The target is acyl carrier protein from a Saprospiraceae bacterium.

Target sequence: MKTHILQYLSYILGRPAQQIYSSDSLENDLQLDSIDRMDLIFKLENMFGVELSADEIEKVNTVDDLCFAFEHSHSLLTH

Starting nanobody, numbered sequentially along the chain: QVKLQESGGGLVQPGGSLRLSCASSVPFFSFNIMGWYRQAPGKQRELVAGIIRWSLIIYADSVKGRFTISRDDAKNTVFLQMNSLTTEDTAVYYCNARNYEEIISDTYWGQGTQVTVSS

Modelled complex:
């Protein structure tokens, strides 16, 4: 799941996945504005078949937050 | 072929109001993210306001409480009501449309409408 997220970020940012760091802020480091961030989150929801709550979405600020949110949500669906 | 057309720009005095419109050549139900961006001379383009589906609305901090985004699907139009304008709001305003249900999709931009706030 994390690998797919990094590959998708690499695609939309036009930069190699190894230049995308877990600590990178989506807005400040990757220069994704608030609409870009929501577009990304909802596209990943459709890709992985999960739905994040508004509270979960609000907590997504870094690449690591993004990966954690989807990995956690997918684990809950498989129980 | 999708075409977005902005209107409603112009010259206005500080403290004044303008209402921008963005009309689409295709029904907006094909777009679930719509927004307004602006670019002042010598500055980067910045997000002003966005509306996702019918319920999630985002504003830049600099415009909160002064600007209101809305959409009217029957008219295939998104609006930006701009109140209490200042000279710092002077920019070209662009309409933007997207569809997050398409993993690989184009974003669509209008040609822009000039807003000038000057005494």
């Amino acid at each position: 799941m994390k690998t797919h997220i990094l590959q998708y970020l690499s695609y939309i940012l036009g930069r190699p996945a190894q230049q995308i760091y877990s600590s990178d802020s989506l807005e400040n480091d990757l220069q994704l504005d608030s609409i870009d961030r929501m577009d990304l989150i909802f596209k990943l929801e459709n890709m992985f078949g999960v739905e994040l709550s508004a509270d979960e979405i609000e907590k997504v600020n870094t690449v690591d937050d993004l990966c954690f949110a989807f990995e956690h949500s997918h684990s809950l669906l498989t129980h | 072929q999708v075409k977005l057309q902005e209107s409603g720009g112009g010259l206005v005095q500080p403290g004044g109001s303008l209402r921008l419109s963005c009309a689409s050549s295709v029904p907006f139900f094909s777009f679930n993210i719509m927004g307004w961006y602006r670019q002042a001379p010598g500055k980067q383009r910045e997000l002003v306001a966005g509306i996702i589906r019918w319920s999630l609305i985002i504003y830049a901090d600099s415009v909160k409480g002064r600007f209101t985004i809305s959409r009217d699907d029957a008219k295939n139009t998104v609006f930006l009501q701009m109140n209490s304008l200042t000279t710092e709001d002077t920019a070209v305003y662009y309409c933007n449309a997207r569809n997050y249900e398409e993993i690989i999709s184009d974003t669509y931009w209008g040609q822009g409408t000039q807003v000038t706030v000057s005494s």

All structures and binding outcomes here are computational predictions, and none has been measured.

The first variant is R98L + I103R. In the binder's CDR3, R98 forms salt bridges with target D36 and D39, while I103 touches target Y8 and M47. The pair is predicted to weaken binding greatly, and no reliable pose emerges. Removing a charge from an acidic patch and adding one at a hydrophobic patch may both contribute.

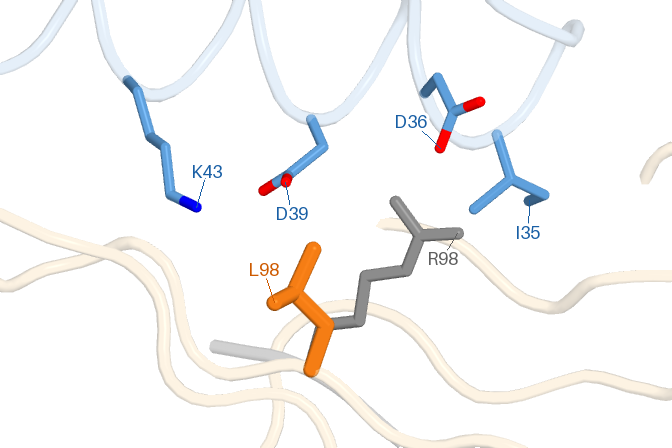
R98L overlaid on the earlier pose near target I35, D36 and D39, with the old side chain gray, the new one orange and target residues blue. Only one of the repeated predictions is pictured each time, with dashes for its possible hydrogen bonds; only those that persist from model to model count as bonds in the text.

I52T + W54R alters CDR2, where I52 rests on target I35, M38 and F42 and W54 has no stable contact. This variant is computed to be favorable and becomes the working design. T52 retains M38 and F42, while R54 forms salt bridges with target E45 and E51 and hydrogen-bonds to the target's L52 backbone. Pairing these glutamates plausibly drives the gain, although the substitutions are not tested separately. Binder N32 also gains a hydrogen bond to target D39, as R98 loses its bridge there.

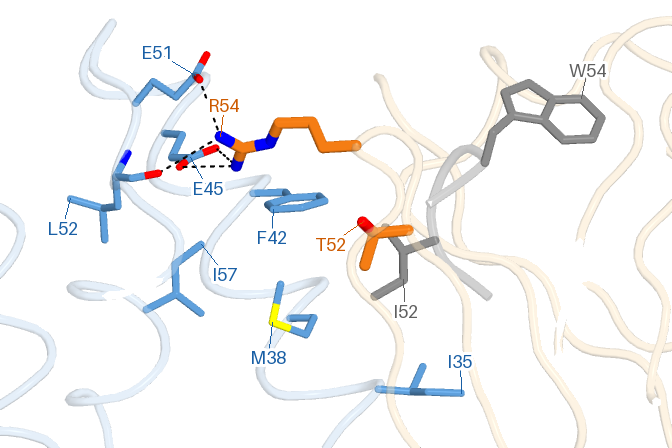
I52T + W54R with target M38, F42, E45 and E51.

R53M + I103L replaces residues that lie against target F42 and Y8, respectively. The result is inferior by the score. M53 makes no lasting contact, and L103 keeps only a backbone hydrogen bond to Y8, so reduced packing on these rings may be responsible.

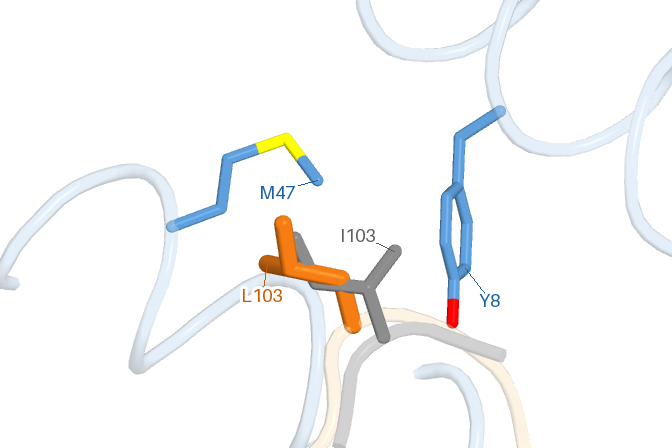
I103L with target Y8 and M47.

In T52V + I103Y, the outgoing threonine touches target M38 and F42, and the isoleucine touches target Y8. The combination is expected to hurt considerably. V52 retains only F42, Y103 trades Y8 for target M47, and binder N32 loses its hydrogen bond to D39. Losses this scattered suggest a shift across the interface.

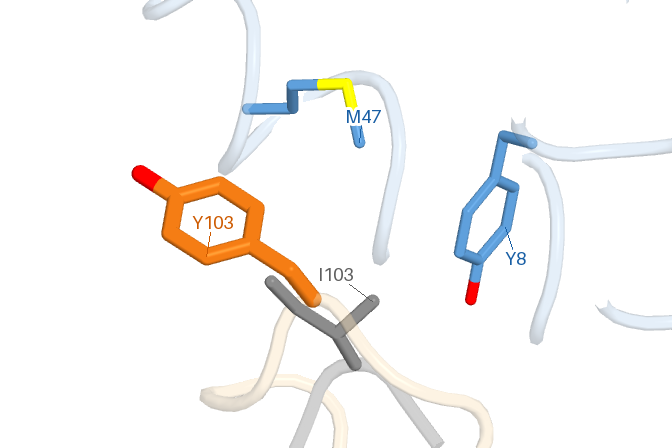
I103Y with target Y8 and M47.

I33L + E102D changes a CDR1 residue resting on target I35 and a CDR3 residue that grazes target K43. Predicted binding is essentially unchanged, and neither substitution is kept. L33 additionally reaches target M38 and D39 without evident benefit, while D102 remains peripheral.

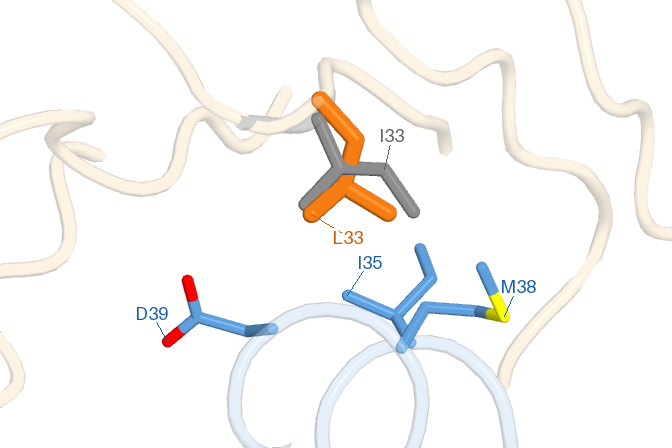
I33L with target I35, M38 and D39.

N32D + I103L replaces the binder's hydrogen-bond partner for target D39 and its isoleucine on target Y8. The variant is computed to be unfavorable. D32 gains a salt bridge to target K43 but sits close to D39, where repulsion is likely. L103 keeps its Y8 contacts here, yet both variants carrying it fall behind, so it may share the cost.

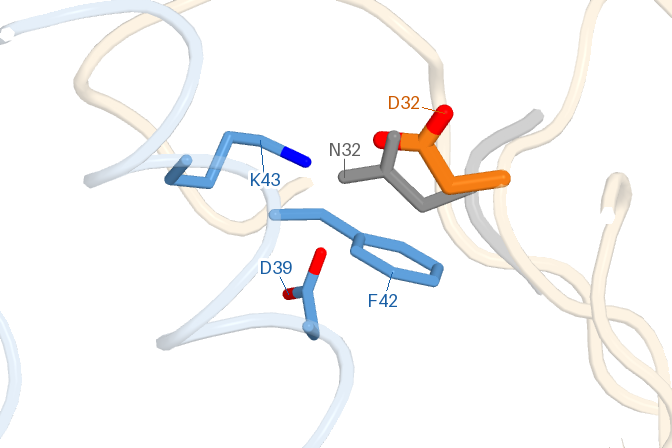
N32D with target D39, F42 and K43.

T52R + S105M exchanges the threonine on target M38 and F42 and a serine with no regular contact. It is far inferior by the score and yields no dependable pose. Arginine may be too long and too charged for that hydrophobic surface.

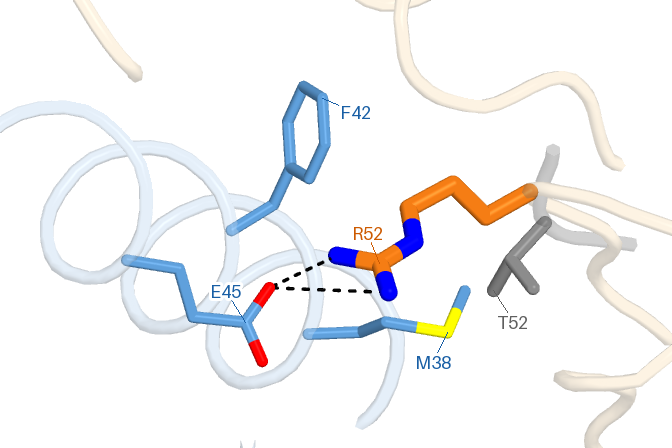
T52R with target M38, F42 and E45.

E102P + S105T changes two CDR3 residues with little involvement, as E102 only brushes target K43 and S105 has no steady partner. The pair is predicted to strengthen binding and joins the working design. P102 lies against target Y8, K43, N46 and M47, with a backbone hydrogen bond to Y8. T105 meets target Y11, as does the backbone of binder I103. Proline may hold the loop in a shape that fits these helices.

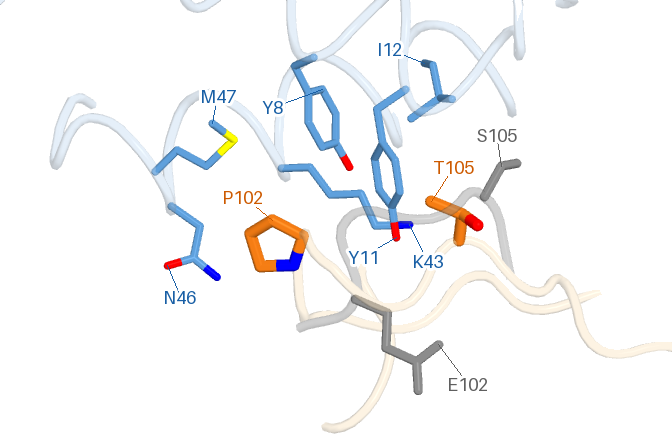
E102P + S105T near target Y8, Y11, N46 and M47, with the old binder overlaid on the new pose.

Before N99L + E101P, binder N99 makes a backbone hydrogen bond to target K43, and E101 lightly touches target K43 and N46. The substitutions are expected to hurt badly. P101 packs against both residues, but the bond at position 99 disappears, along with contacts of binder T52, R53 and Y100. A proline directly before P102 may overconstrain the loop.

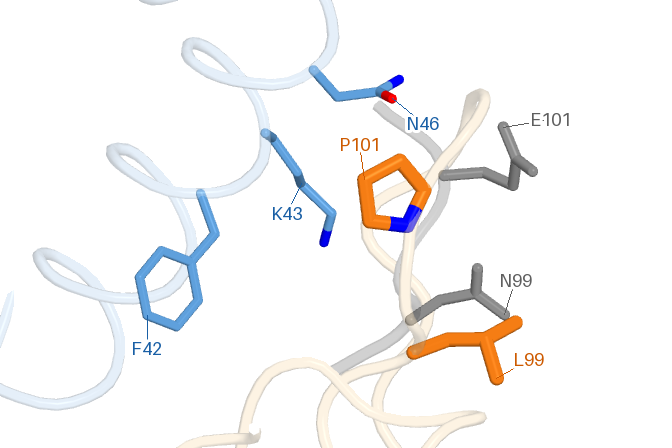
N99L + E101P with target F42, K43 and N46.

F29L + I58V + N99H + I103F spans all three CDRs. F29 has no stable contact, I58 touches target S34, I35 and M38, and the backbones of N99 and I103 bond to target K43 and Y11, respectively. The set is superior by the score and is carried forward. L29 remains uninvolved, V58 keeps only S34, H99 preserves the K43 bond, and F103 packs against both Y8 and Y11. Aromatic packing is a plausible source of the gain, but no substitution is isolated.

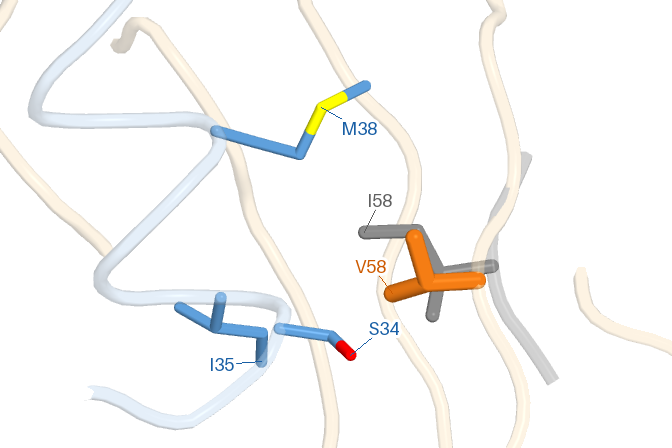
I58V with target S34, I35 and M38.

G50S + L56A + E101D + P102R alters two marginal residues, G50 near target I35 and E101 near target K43 and N46. It also replaces L56 on target M38 and F42, and P102 on target Y8, N46 and M47. Predicted binding weakens sharply, with no credible pose. Losing both the leucine's packing and the proline's rigidity could explain this.

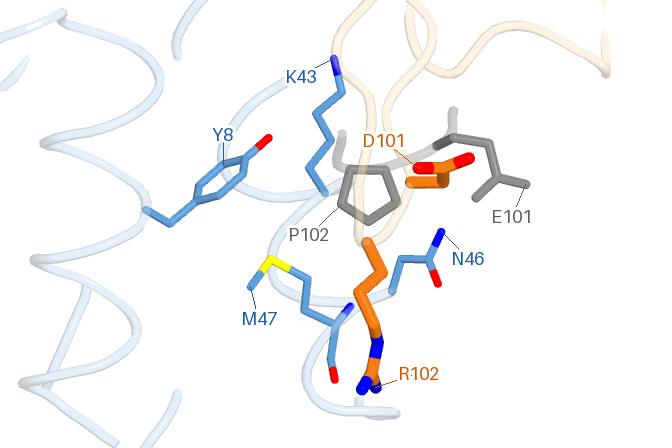
E101D + P102R overlaid on the earlier pose near target Y8, K43, N46 and M47.

T52S + Y100S shrinks the residue on target M38 and F42 and the one whose backbone bonds to target N46. The change is computed to be roughly neutral and is not adopted. S52 keeps F42, while S100 only skims target K43 and N46, suggesting that the tyrosine ring is dispensable.

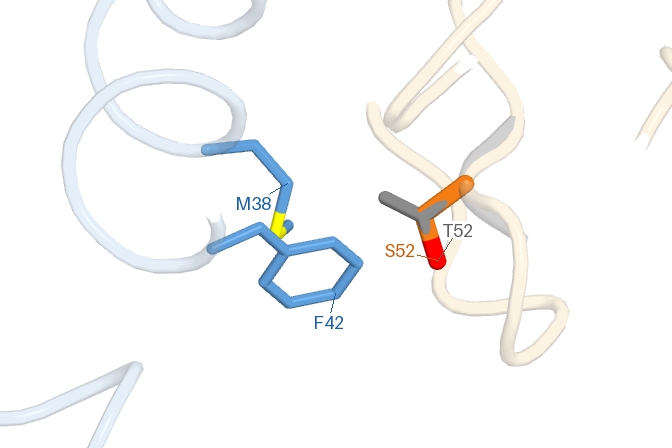
T52S with target M38 and F42.

N32Q + R98K is chemically conservative, replacing the asparagine bonded to target D39 and the arginine paired with target D36. It is computed to be strongly unfavorable. K98 keeps the salt bridge, but Q32 loses the hydrogen bond, and binder I33, R53 and Y100 each lose a contact. Exact side-chain geometry appears to matter at one or both positions.

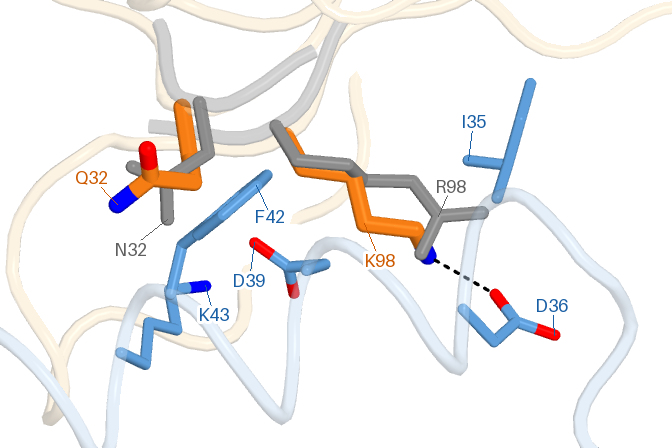
N32Q + R98K with target D36, D39 and F42.

In G35A + T52V + R53P + R98Y, binder G35 starts at the edge of target I35, T52 and R53 both touch target F42, and R98 pairs with target D36. The variant is much inferior by the score. A35 has no stable contact, V52 and P53 preserve their packing, and Y98 replaces the salt bridge with a hydrogen bond. The lost charge may matter, as may contacts lost by binder N32, Y37 and L47.

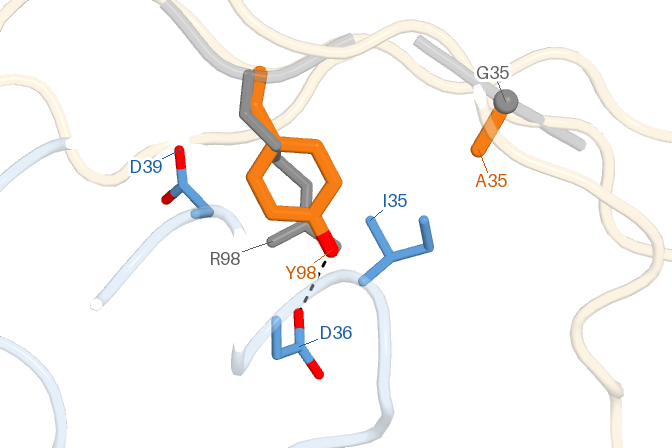
G35A + R98Y with target I35, D36 and D39.

T52F + R98K replaces the threonine against target M38 and F42 and the arginine against target I35, D36 and D39. It is expected to hurt severely, and no trustworthy pose results. Phenylalanine may crowd the site, although lysine is also suspect given the earlier K98 variant.

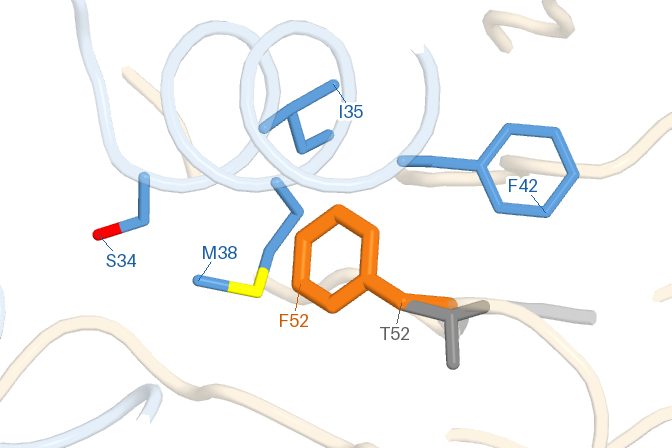
T52F with target S34, I35, M38 and F42.

I33Y + R54Q + L56V + F103L changes R54, the partner of target E45 and E51, and three binder residues that together cover target I35, M38, F42, Y8 and Y11. The set is predicted to weaken binding drastically, leaving the pose uncertain. Glutamine cannot form arginine's salt bridges, but the other substitutions may contribute as well.

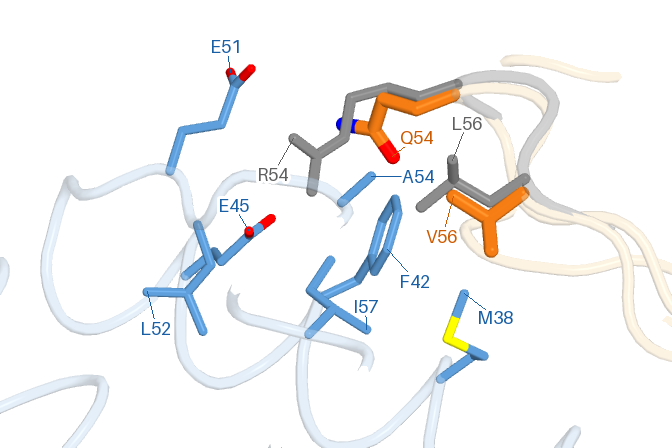
R54Q + L56V overlaid on the earlier pose near target M38, F42, E45 and E51.

L56I + P102S + I104S + T105I replaces L56 on target M38 and F42, P102 on target Y8, N46 and M47, I104, whose backbone bonds to target K43, and T105 on target Y11. The outcome is computed to be unfavorable. S102 adds hydrogen bonds, S104 keeps its backbone bond, and I105 also reaches target I12. However, I56 loses F42, position 102 loses M47, and binder F103 no longer packs on either tyrosine. The new contacts apparently do not compensate.

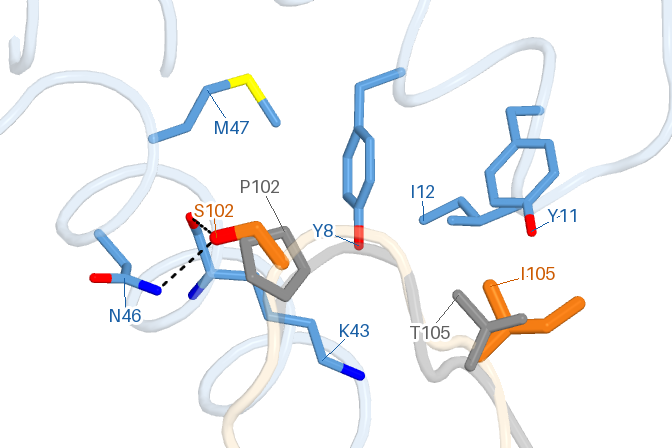
P102S + T105I with target Y8, Y11, I12, K43 and N46.

The best design overall carries F29L + I52T + W54R + I58V + N99H + E102P + I103F + S105T. It is far superior to the start by the score, and its interface is modelled with confidence.

Final sequence: QVKLQESGGGLVQPGGSLRLSCASSVPFLSFNIMGWYRQAPGKQRELVAGITRRSLIVYADSVKGRFTISRDDAKNTVFLQMNSLTTEDTAVYYCNARHYEPFITDTYWGQGTQVTVSS

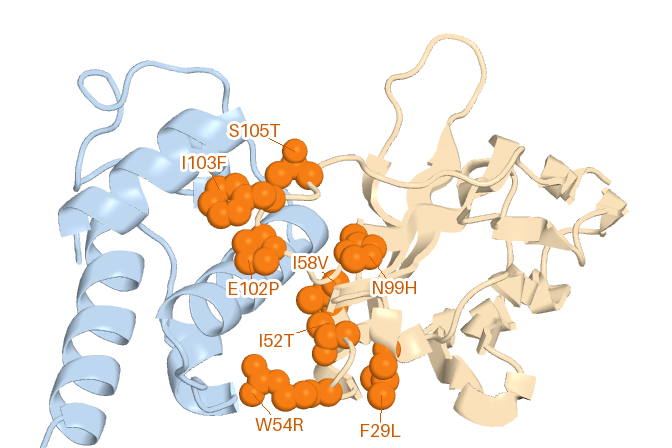
The final complex, with the target pale blue, the binder pale orange and side chains that differ from the start as orange spheres.

The predictions favor a binder that covers the target's hydrophobic I35, M38 and F42 and pairs with the acids on either side. Binder I33, Y37, L47 and L56 supply much of that cover, alongside a small polar threonine or serine at 52. Arginines at binder 54 and 98 suit target E45/E51 and D36, respectively, and a neutral asparagine at 32 suits target D39. In CDR3, the preferred arrangement has P102, F103 and T105 against target Y8, Y11 and M47, with backbone hydrogen bonds to target K43 and N46.

Because substitutions are always combined, what to avoid is an inference. The predictions disfavor valine or bulky residues at binder 52, an acid or a longer amide at 32, and replacing R54 or R98. They also argue against a proline at 101 beside P102, and against trading CDR3 packing for extra polar contacts.